User: The target is a DUF370 domain-containing protein from Bacillota, possibly just one domain of it. The site is a helix and the loop that follows, and the binder is a nanobody.

Target: MFIHIGNNNTVLVKDIIAILDKDTVESSETTKNFIERLIKKGLLFNFEDKEIKSYVIIGSDNKNSKYGLYTSSISSQALYQRINR

Starting nanobody: ELQLVESGGGLVQAGGSLTVSCAASGRFGRIFLMGWSRQAPGKERELVAGITLQGNTNYADSVKGRFTISRDNAKNTLYLQMNSLKPEDTAMYYCAASDTGSISSLRMLSLAYWGQGTQVTVSG

Modelled complex:
Amino acid sequence: MFIHIGNNNTVLVKDIIAILDKDTVESSETTKNFIERLIKKGLLFNFEDKEIKSYVIIGSDNKNSKYGLYTSSISSQALYQRINR
Amino acid sequence: ELQLVESGGGLVQAGGSLTVSCAASGRFGRIFLMGWSRQAPGKERELVAGITLQGNTNYADSVKGRFTISRDNAKNTLYLQMNSLKPEDTAMYYCAASDTGSISSLRMLSLAYWGQGTQVTVSG
């Protein structure tokens, strides 16, 4: 099953590890550092001009798969509603 | 202390093609994000195209299918290939980049480093 996470980005639901709200990331030094480590490893998959409302962390169930990061202008609550439909 | 210098702008006929480039120099780490914006006289600056370190791209709807962004990570150089140019593409084209990996630098207009711009003029 695929979901649309904004700006023509779609992801497999089974690949989603977490969807983090913007405020959660910005208010937690541990969470912020984790996201920034993904960016510094070159794992950011998109670059947009819209206000960021959530971060979508993807991976796979394969131990050799790379993790990835998307930013989204859709809130984490709205994205979770799309998954639970 | 990342410095960005655009080049390749000029006058071109409508329907023509032009490539602009942006060279990064100075002291910096890896450049995680790069992009092009443009500003026509009397208009707000707008995103044209962006590219991540992995080569993932994003384009404004107005240029999709006509413009191609690319980067050469070995040379730290960003390119914008512009085809099927229209008079509406006339603008100052700016290069922008981030070498910090900060969450504050994930939007085009929030990137920390900007070039001086290169003028592209499309005559009809």

How do they meet?

Model: All structures and binding effects described here are computed predictions, not laboratory measurements. Numbering is sequential along each chain, not by an antibody scheme.

The nanobody's CDR1 and CDR3 meet the target helix around I35, E36, I39 and K40. CDR2 and CDR3 follow the target loop from G42 to I52, where binder L33, M108 and L111 gather around target F47.

User: Taking the start as the incumbent, the best design so far, what do the binder swaps Q54G, N56Y, M108F and L109R do?

Model: This variant comes out ahead in the prediction and becomes the incumbent. In CDR3, R109 forms a salt bridge and a backbone hydrogen bond with target D49, which leucine only grazed. F108 keeps the packing on target F47, reaches D49 and pairs its backbone with that of E48. In CDR2, Y56 stays on target F45, though it and G54 give up hydrogen bonds to the target backbone. Charge pairing plausibly helps, but no swap is tested alone.

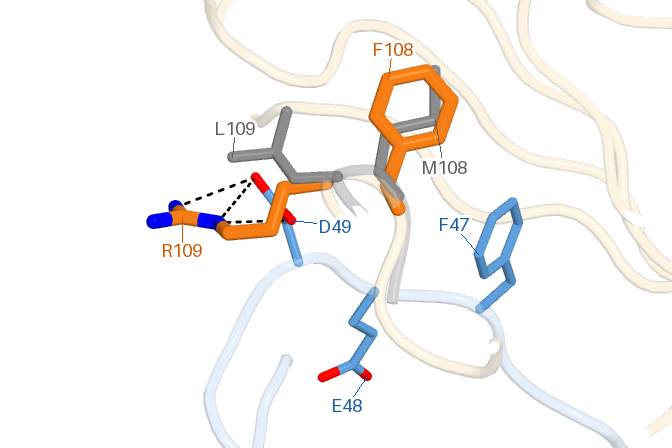
M108F and L109R beside target F47, E48 and D49, with old side chains gray, new ones orange and target residues blue. Throughout, dashed lines are the polar contacts of just the one model drawn; some don't hold up in repeat predictions, and the text doesn't count them.

User: What about I103T with F108Y?

Model: The prediction is essentially level, so the incumbent stays. In CDR3, T103 trades packing on target K32 for a hydrogen bond to E26, keeping I35 and E36. Y108 repeats the contacts of phenylalanine, so its added hydroxyl appears to contribute little.

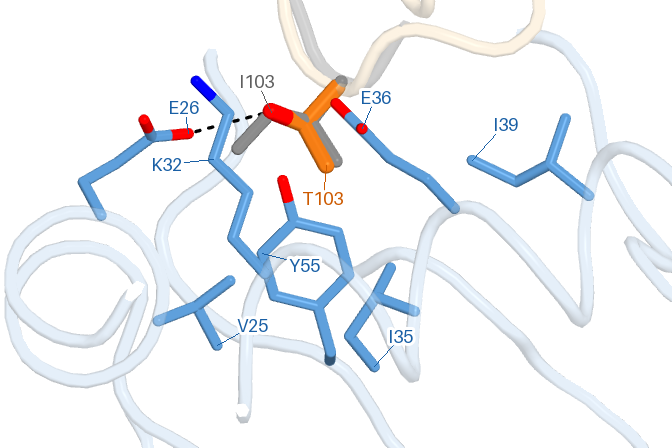
I103T among target E26, K32, I35 and E36.

User: And F32E, Y56F, I103N and R107W?

Model: A large predicted loss follows, and the variant cannot be placed reliably. In the incumbent, F32 and I103 lie on the target helix, while R107 hydrogen-bonds to the backbone of target D49 and K50. Making the helix contacts polar or removing the arginine could each be costly.

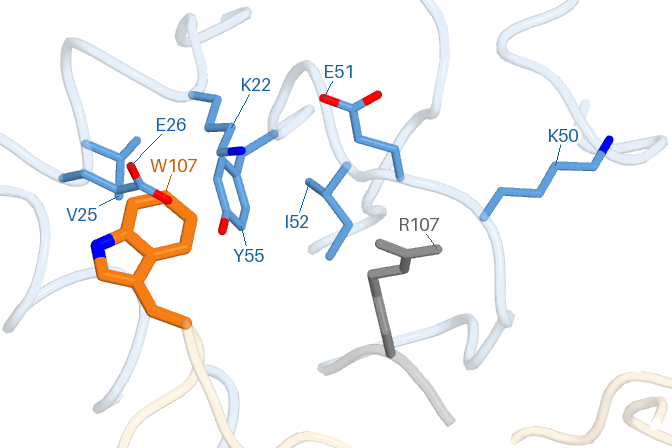
R107W, overlaid on the incumbent's pose, near target K50, E51 and I52.

User: How does the variant with F32E, Y56L, S102D and R109Y fare?

Model: It falls far behind in the prediction, with no dependable binding geometry. Binder S102 had hydrogen-bonded to target E36, which an aspartate might repel, and Y109 cannot form the salt bridge to target D49. The rings resting on target K40 and F45 go too.

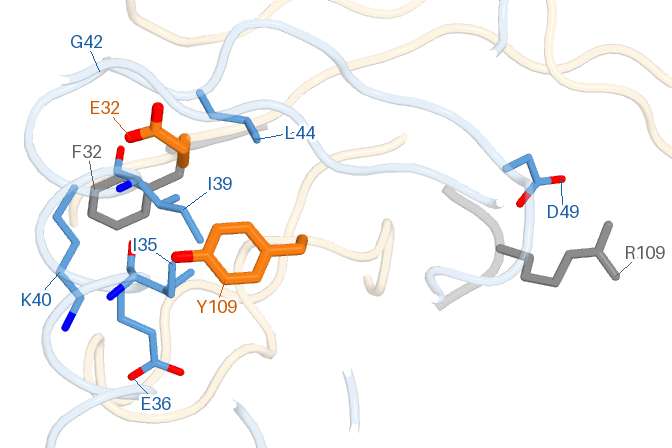
R109Y and F32E, overlaid on the incumbent's pose, with target I39, K40 and D49.

User: What happens with G50F, L53H, N58S and L111I?

Model: The modelled interface deteriorates sharply. In CDR2, F50 gains packing on target F47, but the shorter S58 loses the hydrogen bond to that residue's backbone. H53 and I111 keep their predecessors' partners. Farther off, binder R107 loses its hydrogen bonds to the target loop, hinting that the added bulk shifts the fit.

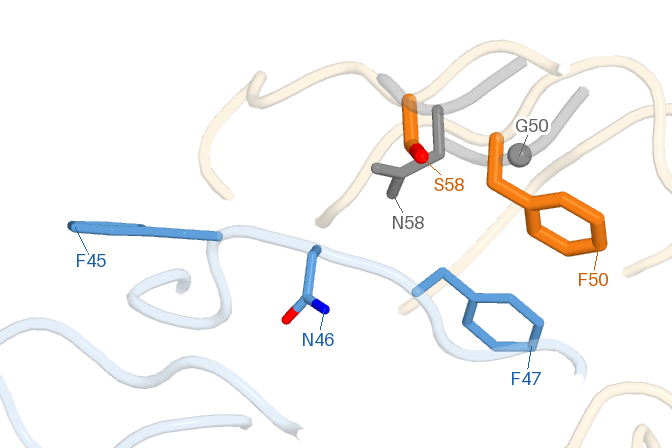
N58S and G50F beside target F45, N46 and F47.

User: What do R30D, G101Q, I103T and L106Y do?

Model: They are predicted to impair binding severely. D30, Q101 and T103 all lack lasting contact with the target, while Y106 leaves target I52 for I35 and Y55, keeping I39. Since I103T was tolerated earlier, the other swaps or the combination are likelier causes; the larger Y106 may push CDR3 off the helix.

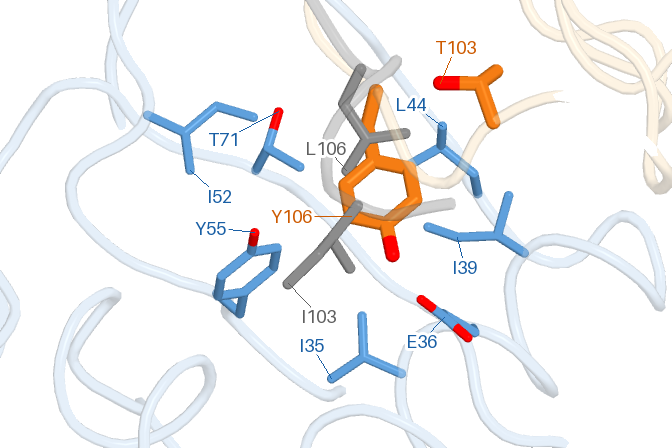
L106Y and I103T with target I35, E36, I39, I52 and Y55.

User: And L33M, M34Y, G101N and L106M?

Model: This variant comes out well behind in the prediction. M33 still meets target F47, and M106 keeps target I39 and I52 while adding Y55. Y34 and N101 find no stable partner, and the binder's framework L47 loses target E48 and D49. These modest changes do not clearly explain so large a drop.

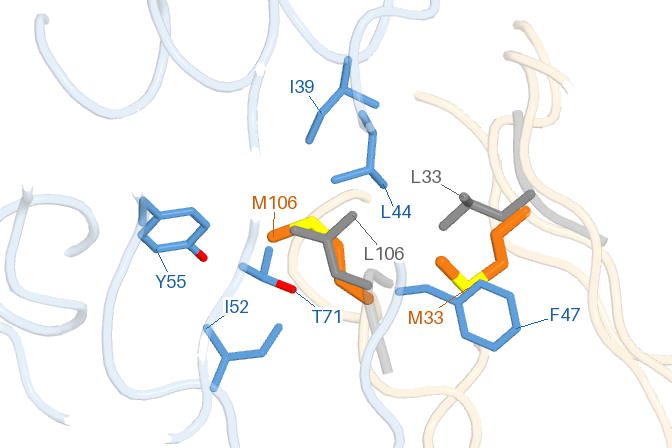
L106M and L33M near target I39, F47, I52 and Y55.

User: How about F32Q, G35F, Y56V and I103V?

Model: The predicted loss is large, and no trustworthy pose emerges. The swaps remove the aromatic rings on target K40 and F45 and shorten a side chain on the helix. Binder G35 lies at the edge of target F47, where there may be no room for phenylalanine.

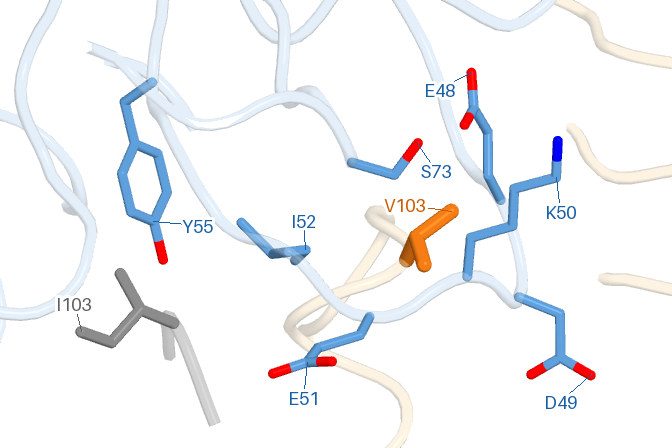
I103V, overlaid on the incumbent's pose, with target E48 through I52 and Y55.

User: What comes of R30D, L33Y, N58E and L106K?

Model: Binding is predicted to suffer badly, and the variant's placement is uncertain. Binder L106 had nestled against target I39 and I52, a nonpolar patch where burying lysine should be costly. N58E also puts a negative charge where an amide had bonded to the backbone of target F47.

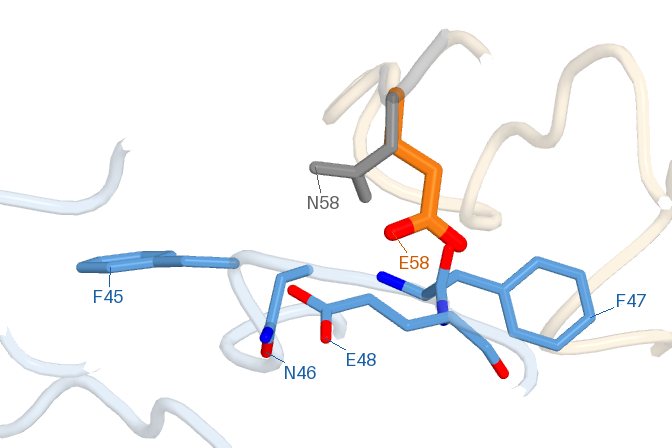
N58E, overlaid on the incumbent's pose, beside target F45, N46, F47 and E48.

User: What about T100D and G101H?

Model: The modelled interface holds about even, and the incumbent is kept. In CDR3, H101 lies against target E36, I39 and K40, which glycine only brushed. D100 has no regular partner, and binder L47 loses target D49. Extra contact with the helix brings no net benefit here.

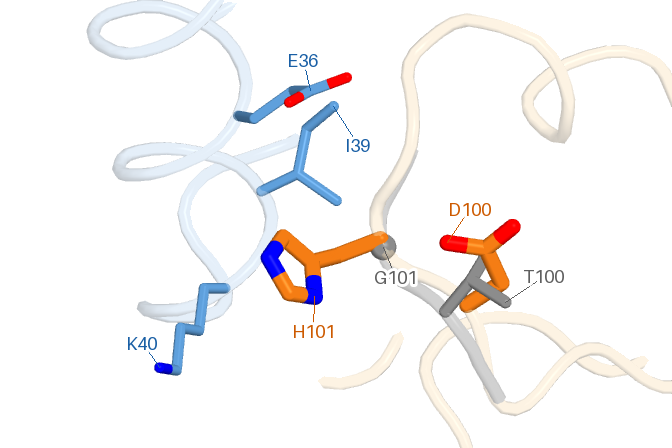
G101H and T100D by target E36, I39 and K40.

User: And F32Y with G101P?

Model: The pair is predicted to improve binding, making this the new incumbent. In CDR1, Y32 covers target I39 as well as K40, and P101 turns glycine's glancing approach into packing on the same residues. Proline offers a compact nonpolar ring and restricts the backbone, which may steady CDR3, though the swaps' shares cannot be separated.

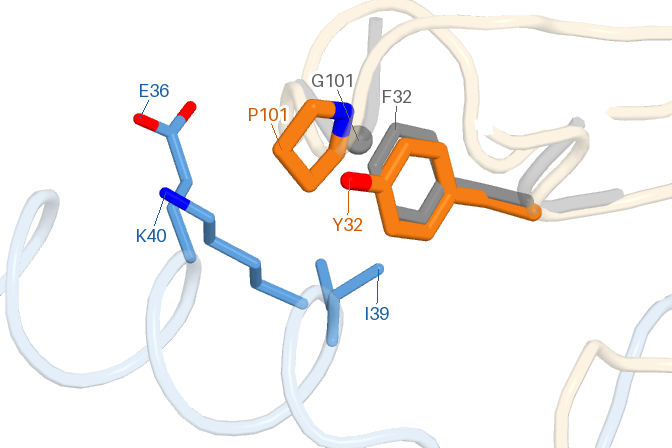
G101P and F32Y by target E36, I39 and K40.

User: From there, what do Y56T and R107Y do?

Model: They bring a large predicted loss. T56 still touches target F45. Y107 rests on target D49 and K50 but lacks arginine's hydrogen bonds to their backbone and its packing on E51 and I52. Binder R109 also loses its backbone bond to target D49. Arginine's reach and hydrogen-bond donors seem well suited to this loop.

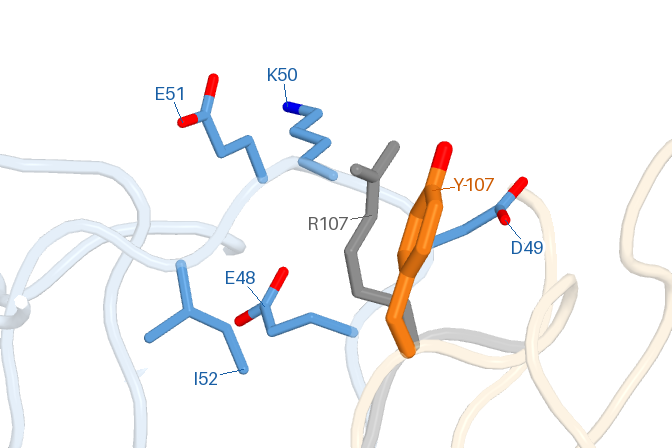
R107Y along target E48 through I52.

User: How do Y32D and P101I fare?

Model: The variant comes out behind in the prediction. D32 gives up the ring's packing on target I39 and K40, while I101 keeps both and adds E36. Aspartate makes no lasting contact despite the nearby lysine, suggesting that position 32 works through packing rather than charge.

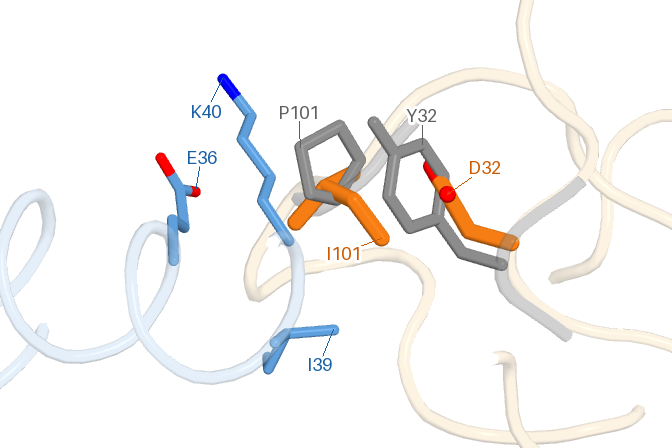
P101I and Y32D near target E36, I39 and K40.

User: What about Y32F, L33K, I103L and R109Q?

Model: The modelled interface deteriorates greatly. Q109 loses the salt bridge and scarcely reaches target D49, and F32 lets go of target I39. K33 brings a charge against nonpolar target L44 and F47. L103 keeps its helix contacts and adds target Y55, so the charge changes look more suspect.

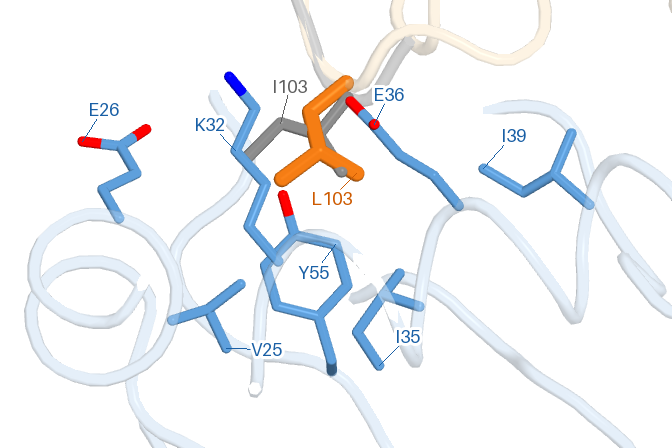
I103L among target K32, I35, E36 and Y55.

User: And P101V with I103F?

Model: These swaps are predicted to impair binding. V101 adds target E36, and F103 spreads onto target V25 and Y55. However, position 103 loses its backbone hydrogen bond to target E36, and binder Y32 slips off target I39. The larger ring may gain surface at the expense of backbone placement.

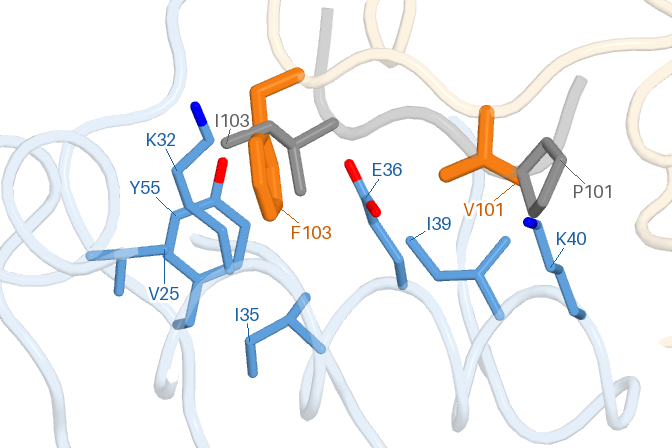
I103F and P101V with target V25, E36, I39, K40 and Y55.

User: What happens with L33I, R107L, F108L and L111F?

Model: The result is a predicted loss. L107 stays against the target loop but cannot make arginine's side-chain hydrogen bonds. L108 retains its backbone pairing with target E48 while losing F47 and D49, and F111 also leaves target F47. I33 adds target L44, apparently too little to offset CDR3's lost contacts.

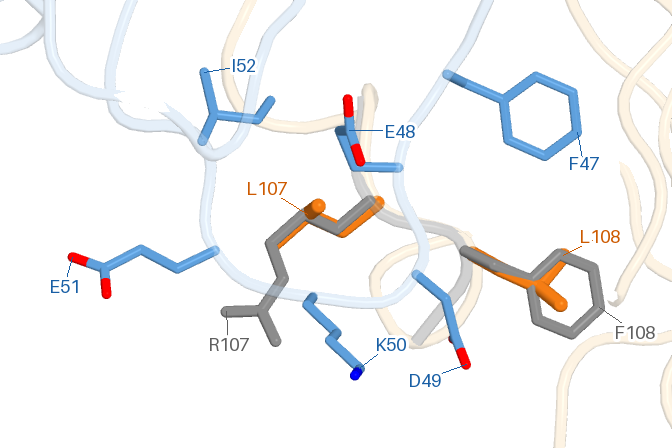
R107L and F108L along target F47 through I52.

User: How about L33S and S110N?

Model: The modelled interface improves, and this variant takes over as incumbent. The smaller S33 in CDR1 still meets target F47, while binder position 110 has no lasting target contact before or after. Binder L106 now also reaches target L44 and Y55. Trimming position 33 may let CDR3 settle closer, but an indirect effect of N110 is possible too.

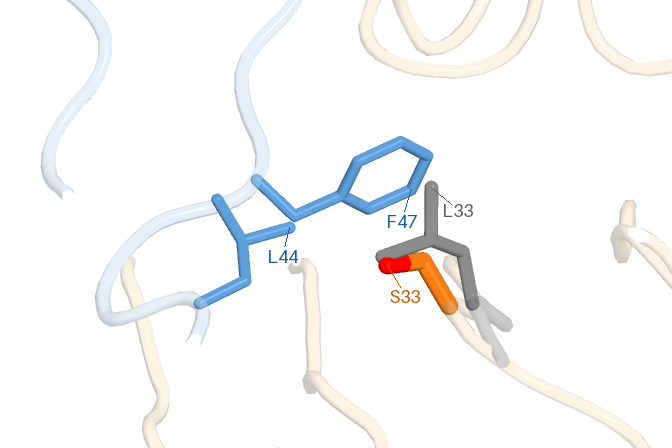
L33S beside target L44 and F47.

User: What do R30W and L111V do?

Model: They put the variant far behind in the prediction, without a credible pose. In the incumbent, R30 in CDR1 hydrogen-bonds to the backbone of target K40, and L111 sits against target F47. Tryptophan may not reproduce that bond, and valine may be too short; either could be responsible.

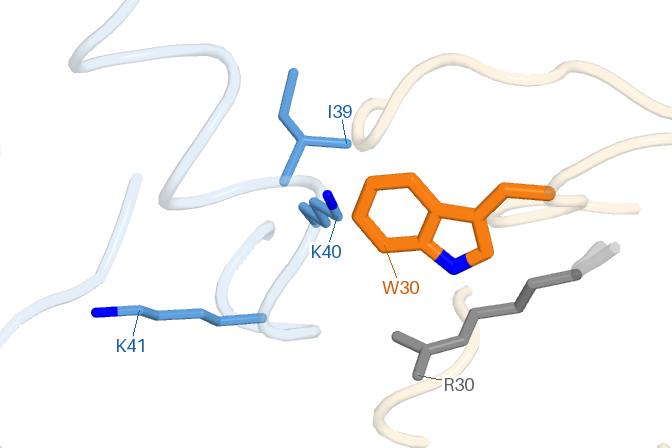
R30W, overlaid on the incumbent's pose, near target I39, K40 and K41.

User: And S33M, G50I, T52Q and P101Y?

Model: A steep predicted loss results, leaving the binding geometry unresolved. Binder T52 in CDR2 had bonded to the backbone of target L44 and lain against N46. Every swap enlarges a small residue close to the target, so crowding is a reasonable guess.

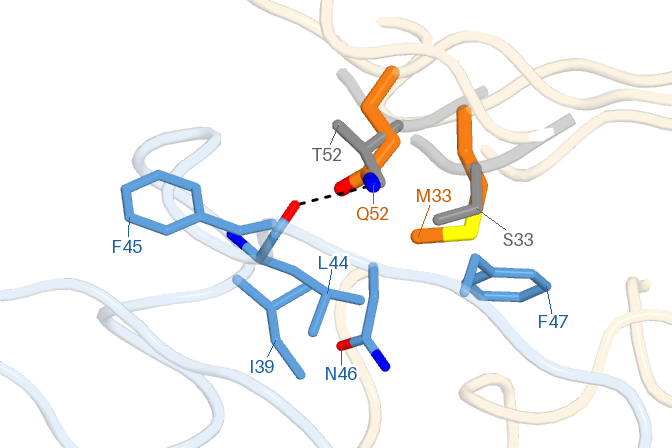
T52Q and S33M near target L44, F45, N46 and F47.

User: Which design is best overall?

Model: It is the incumbent carrying F32Y, L33S, Q54G, N56Y, G101P, M108F, L109R and S110N. It comes out far ahead of the start in the prediction, with moderate confidence in its modelled interface.

Final nanobody: ELQLVESGGGLVQAGGSLTVSCAASGRFGRIYSMGWSRQAPGKERELVAGITLGGYTNYADSVKGRFTISRDNAKNTLYLQMNSLKPEDTAMYYCAASDTPSISSLRFRNLAYWGQGTQVTVSG

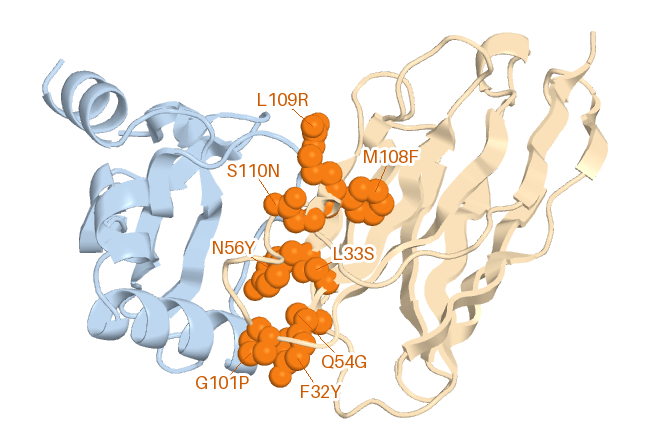
The final complex, with the target pale blue, the binder pale orange and side chains that differ from the start as orange spheres.

User: What does this target want from a binder?

Model: On the target helix, the predictions favor an aromatic ring at binder position 32 and a compact proline at 101, both against target I39 and K40. They also favor a modestly sized residue at 103 that preserves the backbone bond to target E36, leucine at 106 in the nonpolar patch, and R30 reaching the target backbone.

On the target loop, they favor binder R107 for bonds to the backbone, R109 opposite target D49, and an aromatic 108 with L111 around target F47. Binder T52, Y56 and N58 line the stretch from target L44 to F47, with small residues nearby at binder positions 33, 35 and 50.

The predictions argue against acids at binder position 32, bulk at 35 or 50, charge at 106, and replacing the interface arginines. Since the swaps all come in groups, these preferences are inferences. Added packing tends not to pay when existing hydrogen bonds are lost along the way.